An exposed phenylalanine, next to a loop bearing an isoleucine and a leucine, marked the binding site on the target, a putative acyl-CoA-binding protein from Polistes. The binder was a three-helix miniprotein of 94 residues. All structures and effects described here came from prediction, and binding was never measured.

Target: MSLDEKFTKASEDVKKLSYKPSNACLLELYSLYKQATVGDCDTGKPNILEFEKKAKWEAWNKIKGMSQDEAKEKYITKANELMKLDEKNDS

Starting binder: SSPAERRFARIQKNAADYVIEVMFELTKVLKDPRLKHTPAQLAKFKQLFEQQDKLKERIEATTDPAELAALRRELRALERQVNAAIRAVRRSNQ

Computed backbone of the complex, before any changes:
Amino acid sequence: MSLDEKFTKASEDVKKLSYKPSNACLLELYSLYKQATVGDCDTGKPNILEFEKKAKWEAWNKIKGMSQDEAKEKYITKANELMKLDEKNDS
Amino acid sequence: SSPAERRFARIQKNAADYVIEVMFELTKVLKDPRLKHTPAQLAKFKQLFEQQDKLKERIEATTDPAELAALRRELRALERQVNAAIRAVRRSNQ
């Protein structure tokens, strides 16, 4: 499978997890997904009372400069770790 | 890296991640449409978000185990303030 096909499959597979990852983990996945599909964060910092939006923005902005291919690779790696944990929990 | 460095990094990451979880608890209360907030309560939530944000940055930046331990104590104290602020909102909505 190509990198893009692996990335798309990983993004579909994380939606099927039987458990909810921590908010910190979900923010990491979000940031890698945005970096992989959009590139560098180019929006302004959200208001502090919009914490969820601010947390997503900060996670994405922190990885500014990471190439889209690197973001895809890191996303796939993180998604596979979550899938491996899901398999162990089902056993 | 050394075992001590790996342990420091693990503790550091876990602490920073926990700040995120505590901040999301405030967010759940702020976004609950059934709960009214006074202007003072909103100002307190804003203050707590700012304090947690700064604390997370300090946790992530430190390389000193003594400083990390002190920051983790600050995190526990801040969590208590978050819980008290949440309780105050819930009480005013009974």

Binder helix 1 lay against target N23, A24, L27 and F51, while helix 2 covered target I48 and L49 and reached the charged K54, E58 and K62. Each step was compared with the reference, the best design up to that point. Residues belong to the binder unless labelled as the target's.

## Step 1: M23S

M23S shortened a helix 1 methionine that rested on target F51. The predicted effect was neutral, and the reference was kept. Serine made no stable contact, and K46 lost touch with target L49. The methionine's contribution was apparently dispensable.

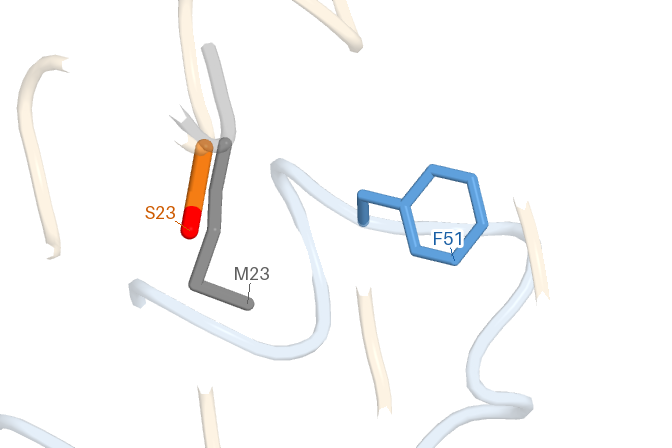
M23S near target F51, with the old side chain in gray, the new one in orange and target residues in blue. Each close-up shows one of several predicted models, with close polar atoms joined by dashes; the text counts only contacts that most of the models share.

## Step 2: E21R and E60D

E21R replaced a helix 1 glutamate that lay against target S22 and N23 and hydrogen-bonded to N23 and the backbone of N23 and A24. E60D shortened the helix 2 partner of target K62. The predicted effect was strongly negative. D60 kept the salt bridge, but R21 held no contacts. The likelier cause was therefore arginine, which cannot accept hydrogen bonds as a carboxylate does.

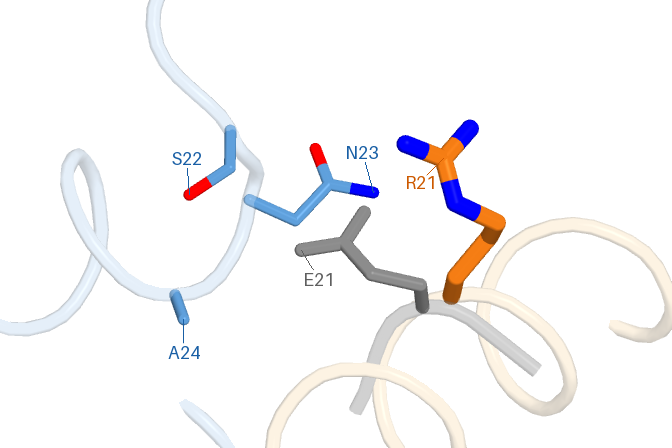
E21R beside target S22, N23 and A24.

## Step 3: E60N

E60N removed the charge that paired with target K62. The prediction was essentially unchanged. The salt bridge vanished, while K56 moved away from target K62 and paired with target E58, which may have compensated.

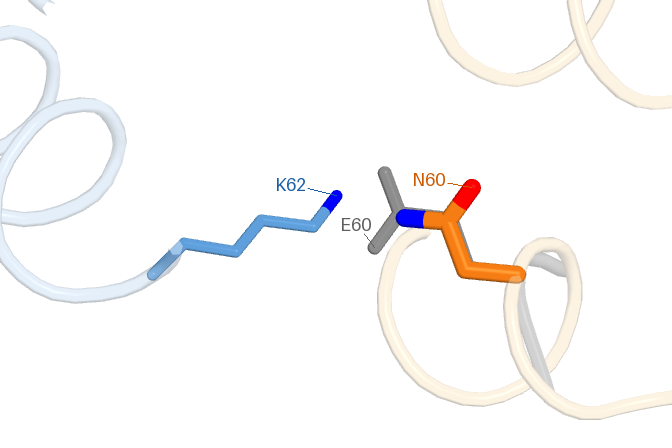
E60N near target K62.

## Step 4: T27N

T27, in helix 1, only grazed target F51. Exchanging it through T27N had a positive predicted effect, and this design became the reference. Asparagine settled against the ring, probably because its flat amide reached farther than the branched threonine.

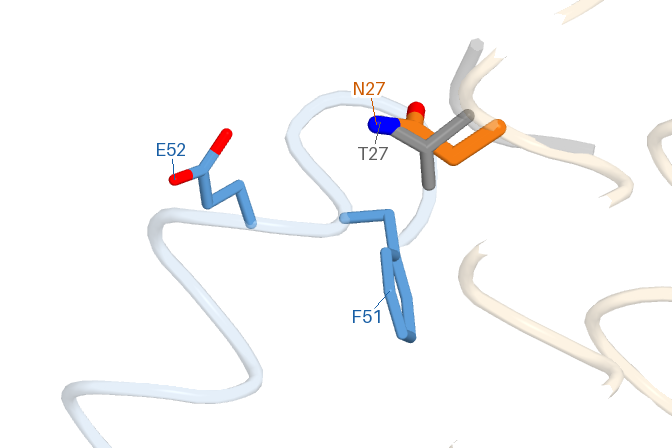
T27N with target F51 and E52.

## Step 5: R34K and S92E

R34K altered a loop and S92E altered helix 3, both at positions without lasting target contact. The predicted effect was neutral. Neither new residue engaged the target, as expected for polar exchanges outside the interface.

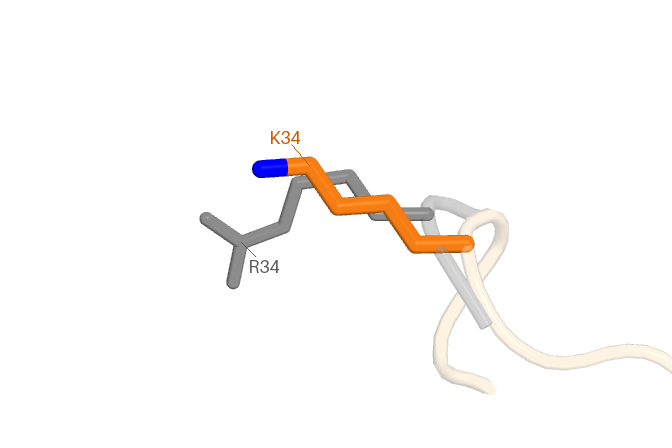
R34K, with no target residue close enough to be drawn.

## Step 6: K56A and Q81K

K56A removed a helix 2 lysine that sat near the like charge of target K62, and Q81K changed a helix 3 residue that touched nothing on the target. Together they left the prediction level. Neither new residue made contact, although F49 gained one with target L49. The repulsion between the lysines had presumably cost little.

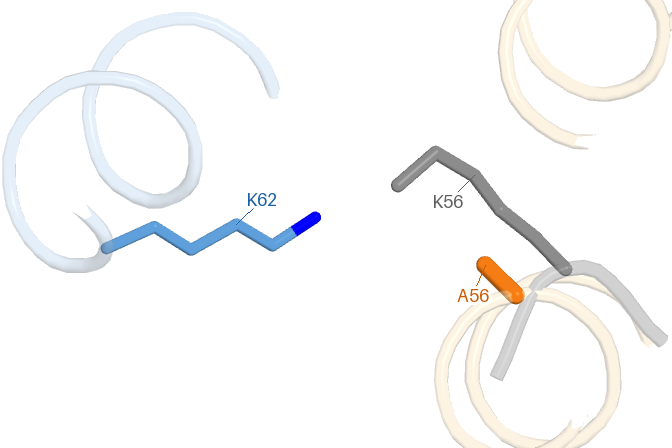
K56A near target K62.

## Step 7: D17E and E21M

D17E lengthened a helix 1 residue resting on target A24, and E21M replaced the glutamate bonded to target N23 and A24. A large negative effect was predicted. E17 still met target A24, whereas M21 lost its hold. As in step 2, the missing carboxylate was the probable cause, since methionine has similar length but is a poor hydrogen-bond acceptor.

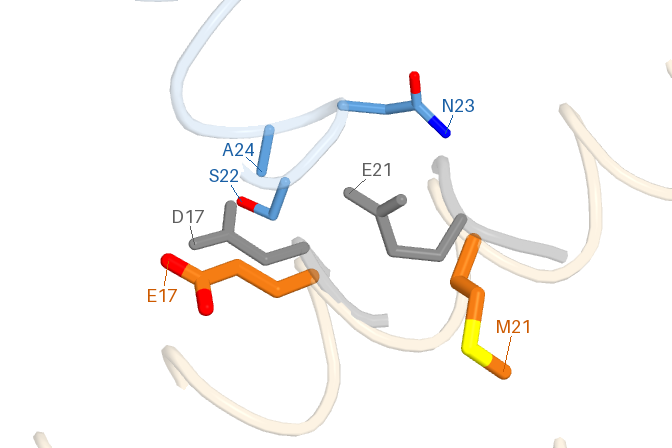
E21M and D17E with target S22, N23 and A24.

## Step 8: D17Y and M23Y

D17Y and M23Y placed tyrosines at the positions contacting target A24 and F51, respectively. The predicted effect was sharply negative. Both contacts persisted and Y17 hydrogen-bonded to target E28, while E21 slipped off target S22. These changes hardly explained the loss, though the bulky rings may have disturbed the seating of helix 1.

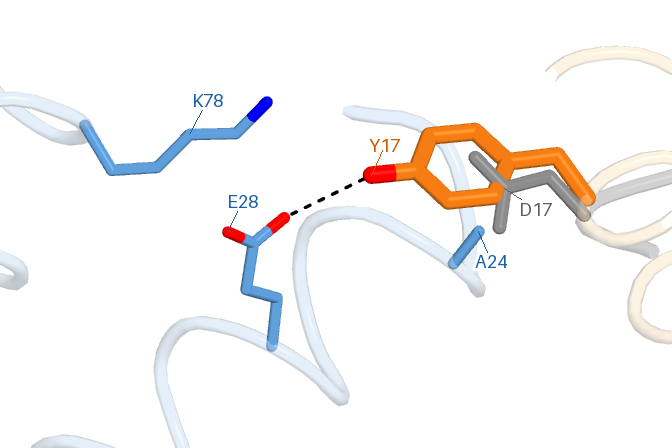
D17Y with target A24, E28 and K78.

## Step 9: M23I and K46R

M23I put a branched side chain in place of the methionine on target F51, and K46R changed a helix 2 lysine lying on target L49. The pair had a negative predicted effect. R46 spanned target I48 and L49, but I23 did not hold the ring. Isoleucine's branching may have fitted poorly, since merely losing that contact had been harmless in step 1.

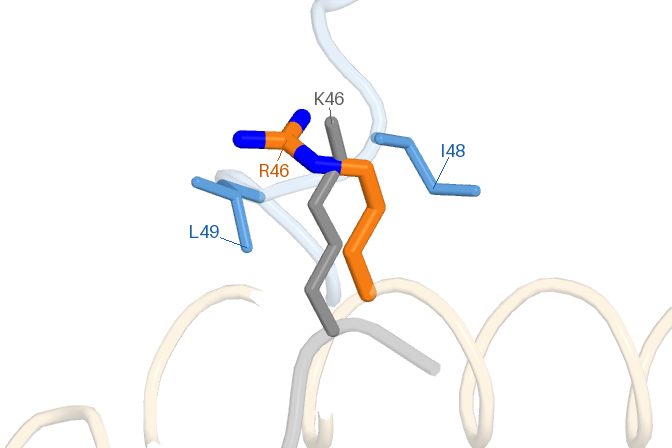
K46R with target I48 and L49.

## Step 10: I20L and E50D

I20L changed the helix 1 residue covering target N23, A24 and L27, and E50D shortened a helix 2 residue on target I48. No appreciable effect was predicted. Both conservative replacements retained their partners. E21 lost target S22 and its bond to the target A24 backbone, suggesting that these were not essential.

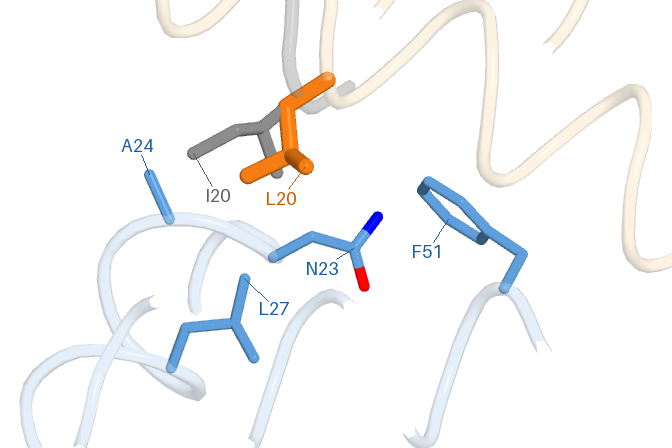
I20L with target N23, A24, L27 and F51.

## Step 11: E21H and F24R

E21H replaced the hydrogen-bonding glutamate, and F24R replaced a helix 1 phenylalanine nestled among target N23, L27 and F51. The predicted effect was strongly negative. The complex could not be modelled reliably, leaving the new contacts unknown. Losing the carboxylate or putting a charge into a largely nonpolar patch could each have been responsible.

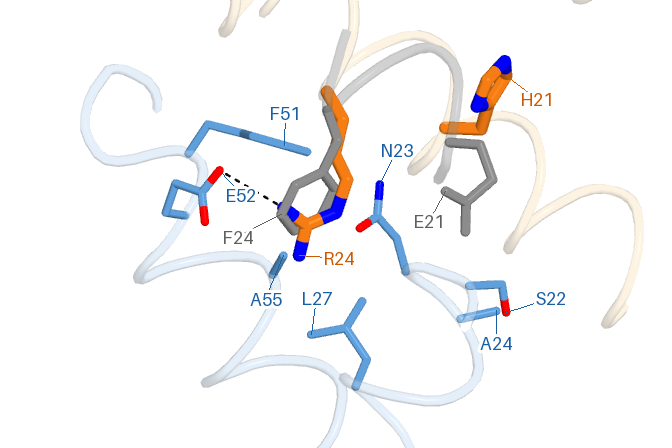
F24R and E21H with target S22, N23, A24, L27, F51 and E52.

## Step 12: N27L and E50Q

N27L made the residue on target F51 hydrophobic, while E50Q neutralized the glutamate on target I48. The effect was predicted to be negative. Q50 kept its contact, L27 touched target F51 and E52, and L30 reached target F51, but M23 and F24 both lost that ring. Leucine may have drawn it away from its established partners.

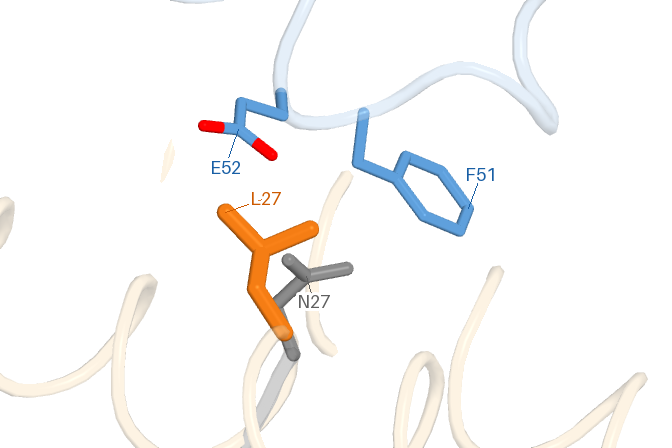
N27L with target F51 and E52.

## Step 13: E21D and M23S

E21D shortened the glutamate bonded to target N23 and A24, and M23S shortened the methionine on target F51. The predicted effect was positive, and both edits entered the reference. D21 kept only a hydrogen bond to target N23, and S23 touched target F51. F49 gained target L49, while F24 lost target L27. Shorter side chains may have let helix 1 sit closer. M23S had been neutral in an earlier background, which hinted at E21D or the combination.

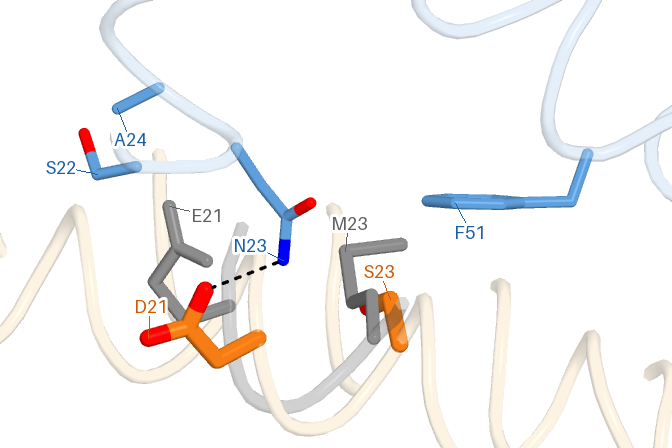
E21D and M23S with target S22, N23, A24 and F51.

## Step 14: E50I

E50I substituted a hydrophobic residue for the glutamate against target I48. The prediction held steady. Isoleucine made the same contact, suggesting that glutamate's aliphatic stem already sufficed.

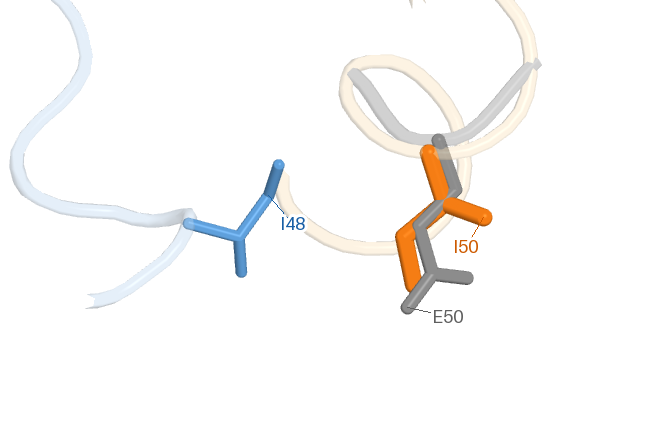
E50I beside target I48.

## Step 15: L30Y and K46E

L30Y enlarged a helix 1 residue that just brushed target L49, and K46E reversed the charge of the lysine on target I48. A negative effect was predicted. Y30 remained marginal, E46 shifted to target L49, F49 lost that leucine, and D53 gained target I48. The shorter, acidic E46 may have unsettled packing around the target loop.

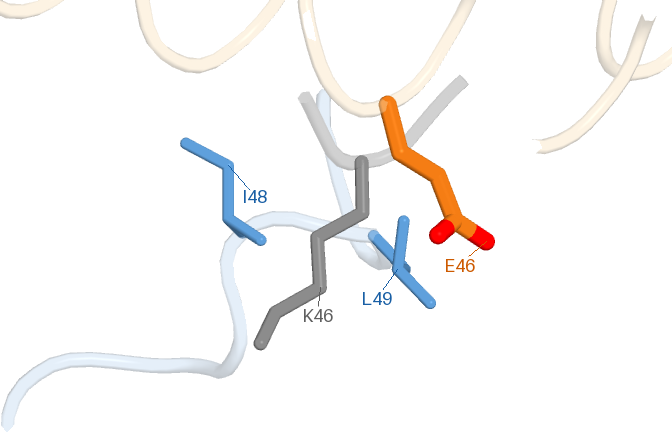
K46E with target I48 and L49.

## Step 16: L30Y and E50I

L30Y, at the fringe of target L49, was combined with E50I, on target I48. The predicted effect was neutral. Both new residues only skimmed their partners, and D53 gained target I48 as K46 and F49 lost it. Tyrosine was thus tolerated, pointing to K46E as the likelier liability in step 15.

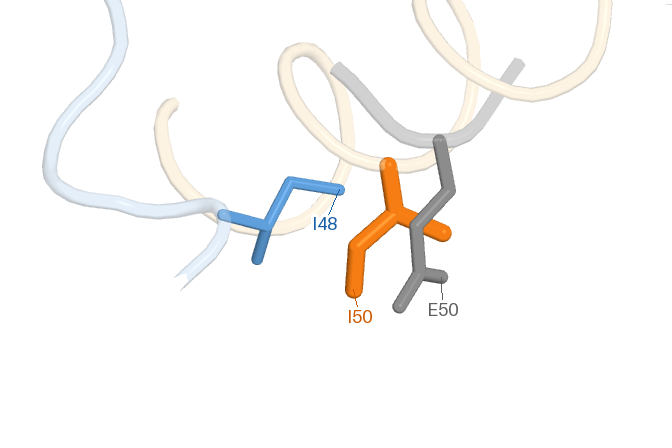
E50I next to target I48.

## Step 17: L30Y and A85F

L30Y again replaced the leucine bordering target L49, now with A85F at a helix 3 position without target contact. This pair had a positive predicted effect and was adopted into the reference. Y30 now rested fully on target L49, and D53 gained target I48. F85 stayed off the target, but might have helped position the tyrosine through the binder's own packing. Neither edit was tested alone.

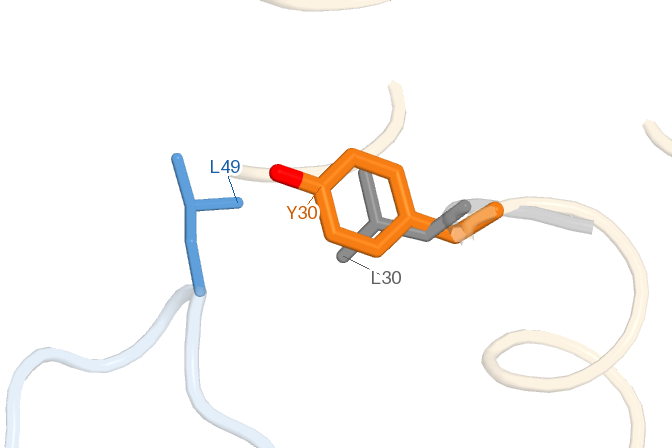
L30Y with target L49.

## Step 18: K46R

K46R exchanged the lysine lying across target I48 and L49 for arginine. The predicted effect was negligible. Both contacts remained, consistent with either long, basic side chain being able to cover the loop.

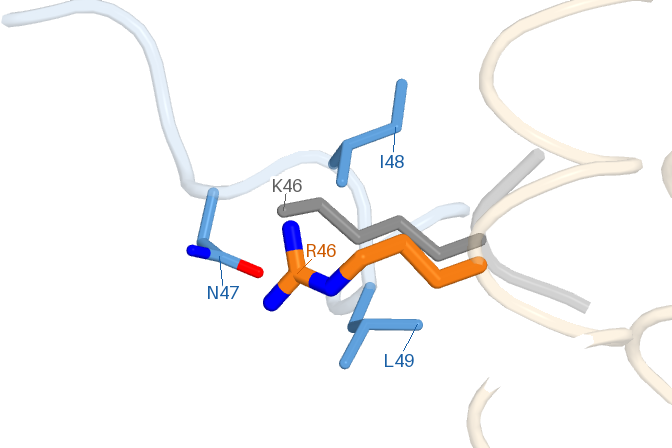
K46R with target N47, I48 and L49.

## Step 19: S23L and E50Y

S23L and E50Y enlarged the residues on target F51 and I48, respectively. The predicted effect was negative and large. No dependable binding arrangement emerged, so new contacts could not be assigned. Crowding by either residue was plausible.

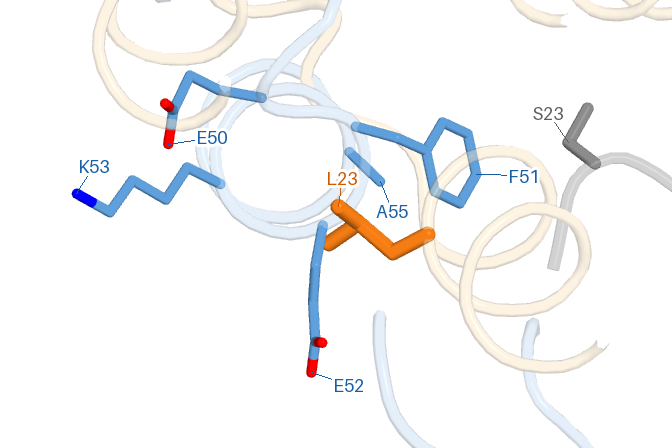
S23L, with the variant laid onto the earlier design's pose, near target E50, F51, E52, K53 and A55.

## The final design

The best design was that of step 17, carrying E21D, M23S, T27N, L30Y and A85F. It was predicted to be far better than the start, and its interface was modelled with confidence.

Final binder: SSPAERRFARIQKNAADYVIDVSFELNKVYKDPRLKHTPAQLAKFKQLFEQQDKLKERIEATTDPAELAALRRELRALERQVNAFIRAVRRSNQ

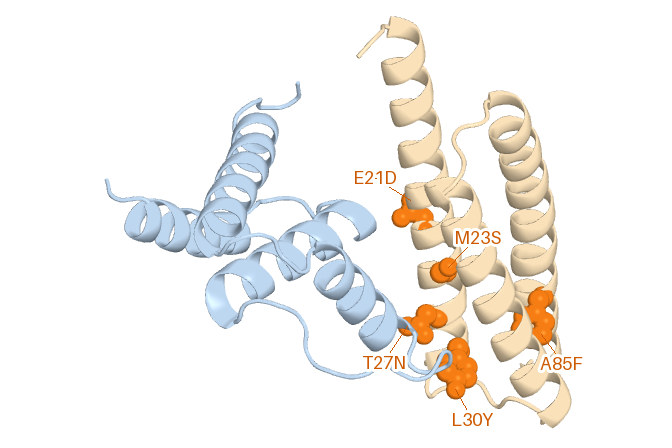
The final complex, with the target in pale blue, the binder in pale orange and side chains that differ from the start as orange spheres.

## What the target wants

The predictions favored a carboxylate at binder position 21, hydrogen-bonded to target N23, beside an aliphatic residue at 20 on target L27. Around target F51 they favored the aromatic F24 and F49, asparagine at 27 and a small residue at 23, although methionine was tolerated there. Target I48 and L49 were best covered by F49, lysine or arginine at 46, and tyrosine at 30 accompanied by F85. D53 paired with target K54, while the charges at 56 and 60 mattered little, and position 50 accepted glutamate, aspartate or isoleucine.

The predictions disfavored designs with a non-acidic residue at 21, tyrosine, isoleucine or leucine at 23, arginine at 24, leucine at 27 or glutamate at 46. Tyrosine at 17 or 50 was also suspect. All of these arose in paired edits, so their individual costs remained inferred.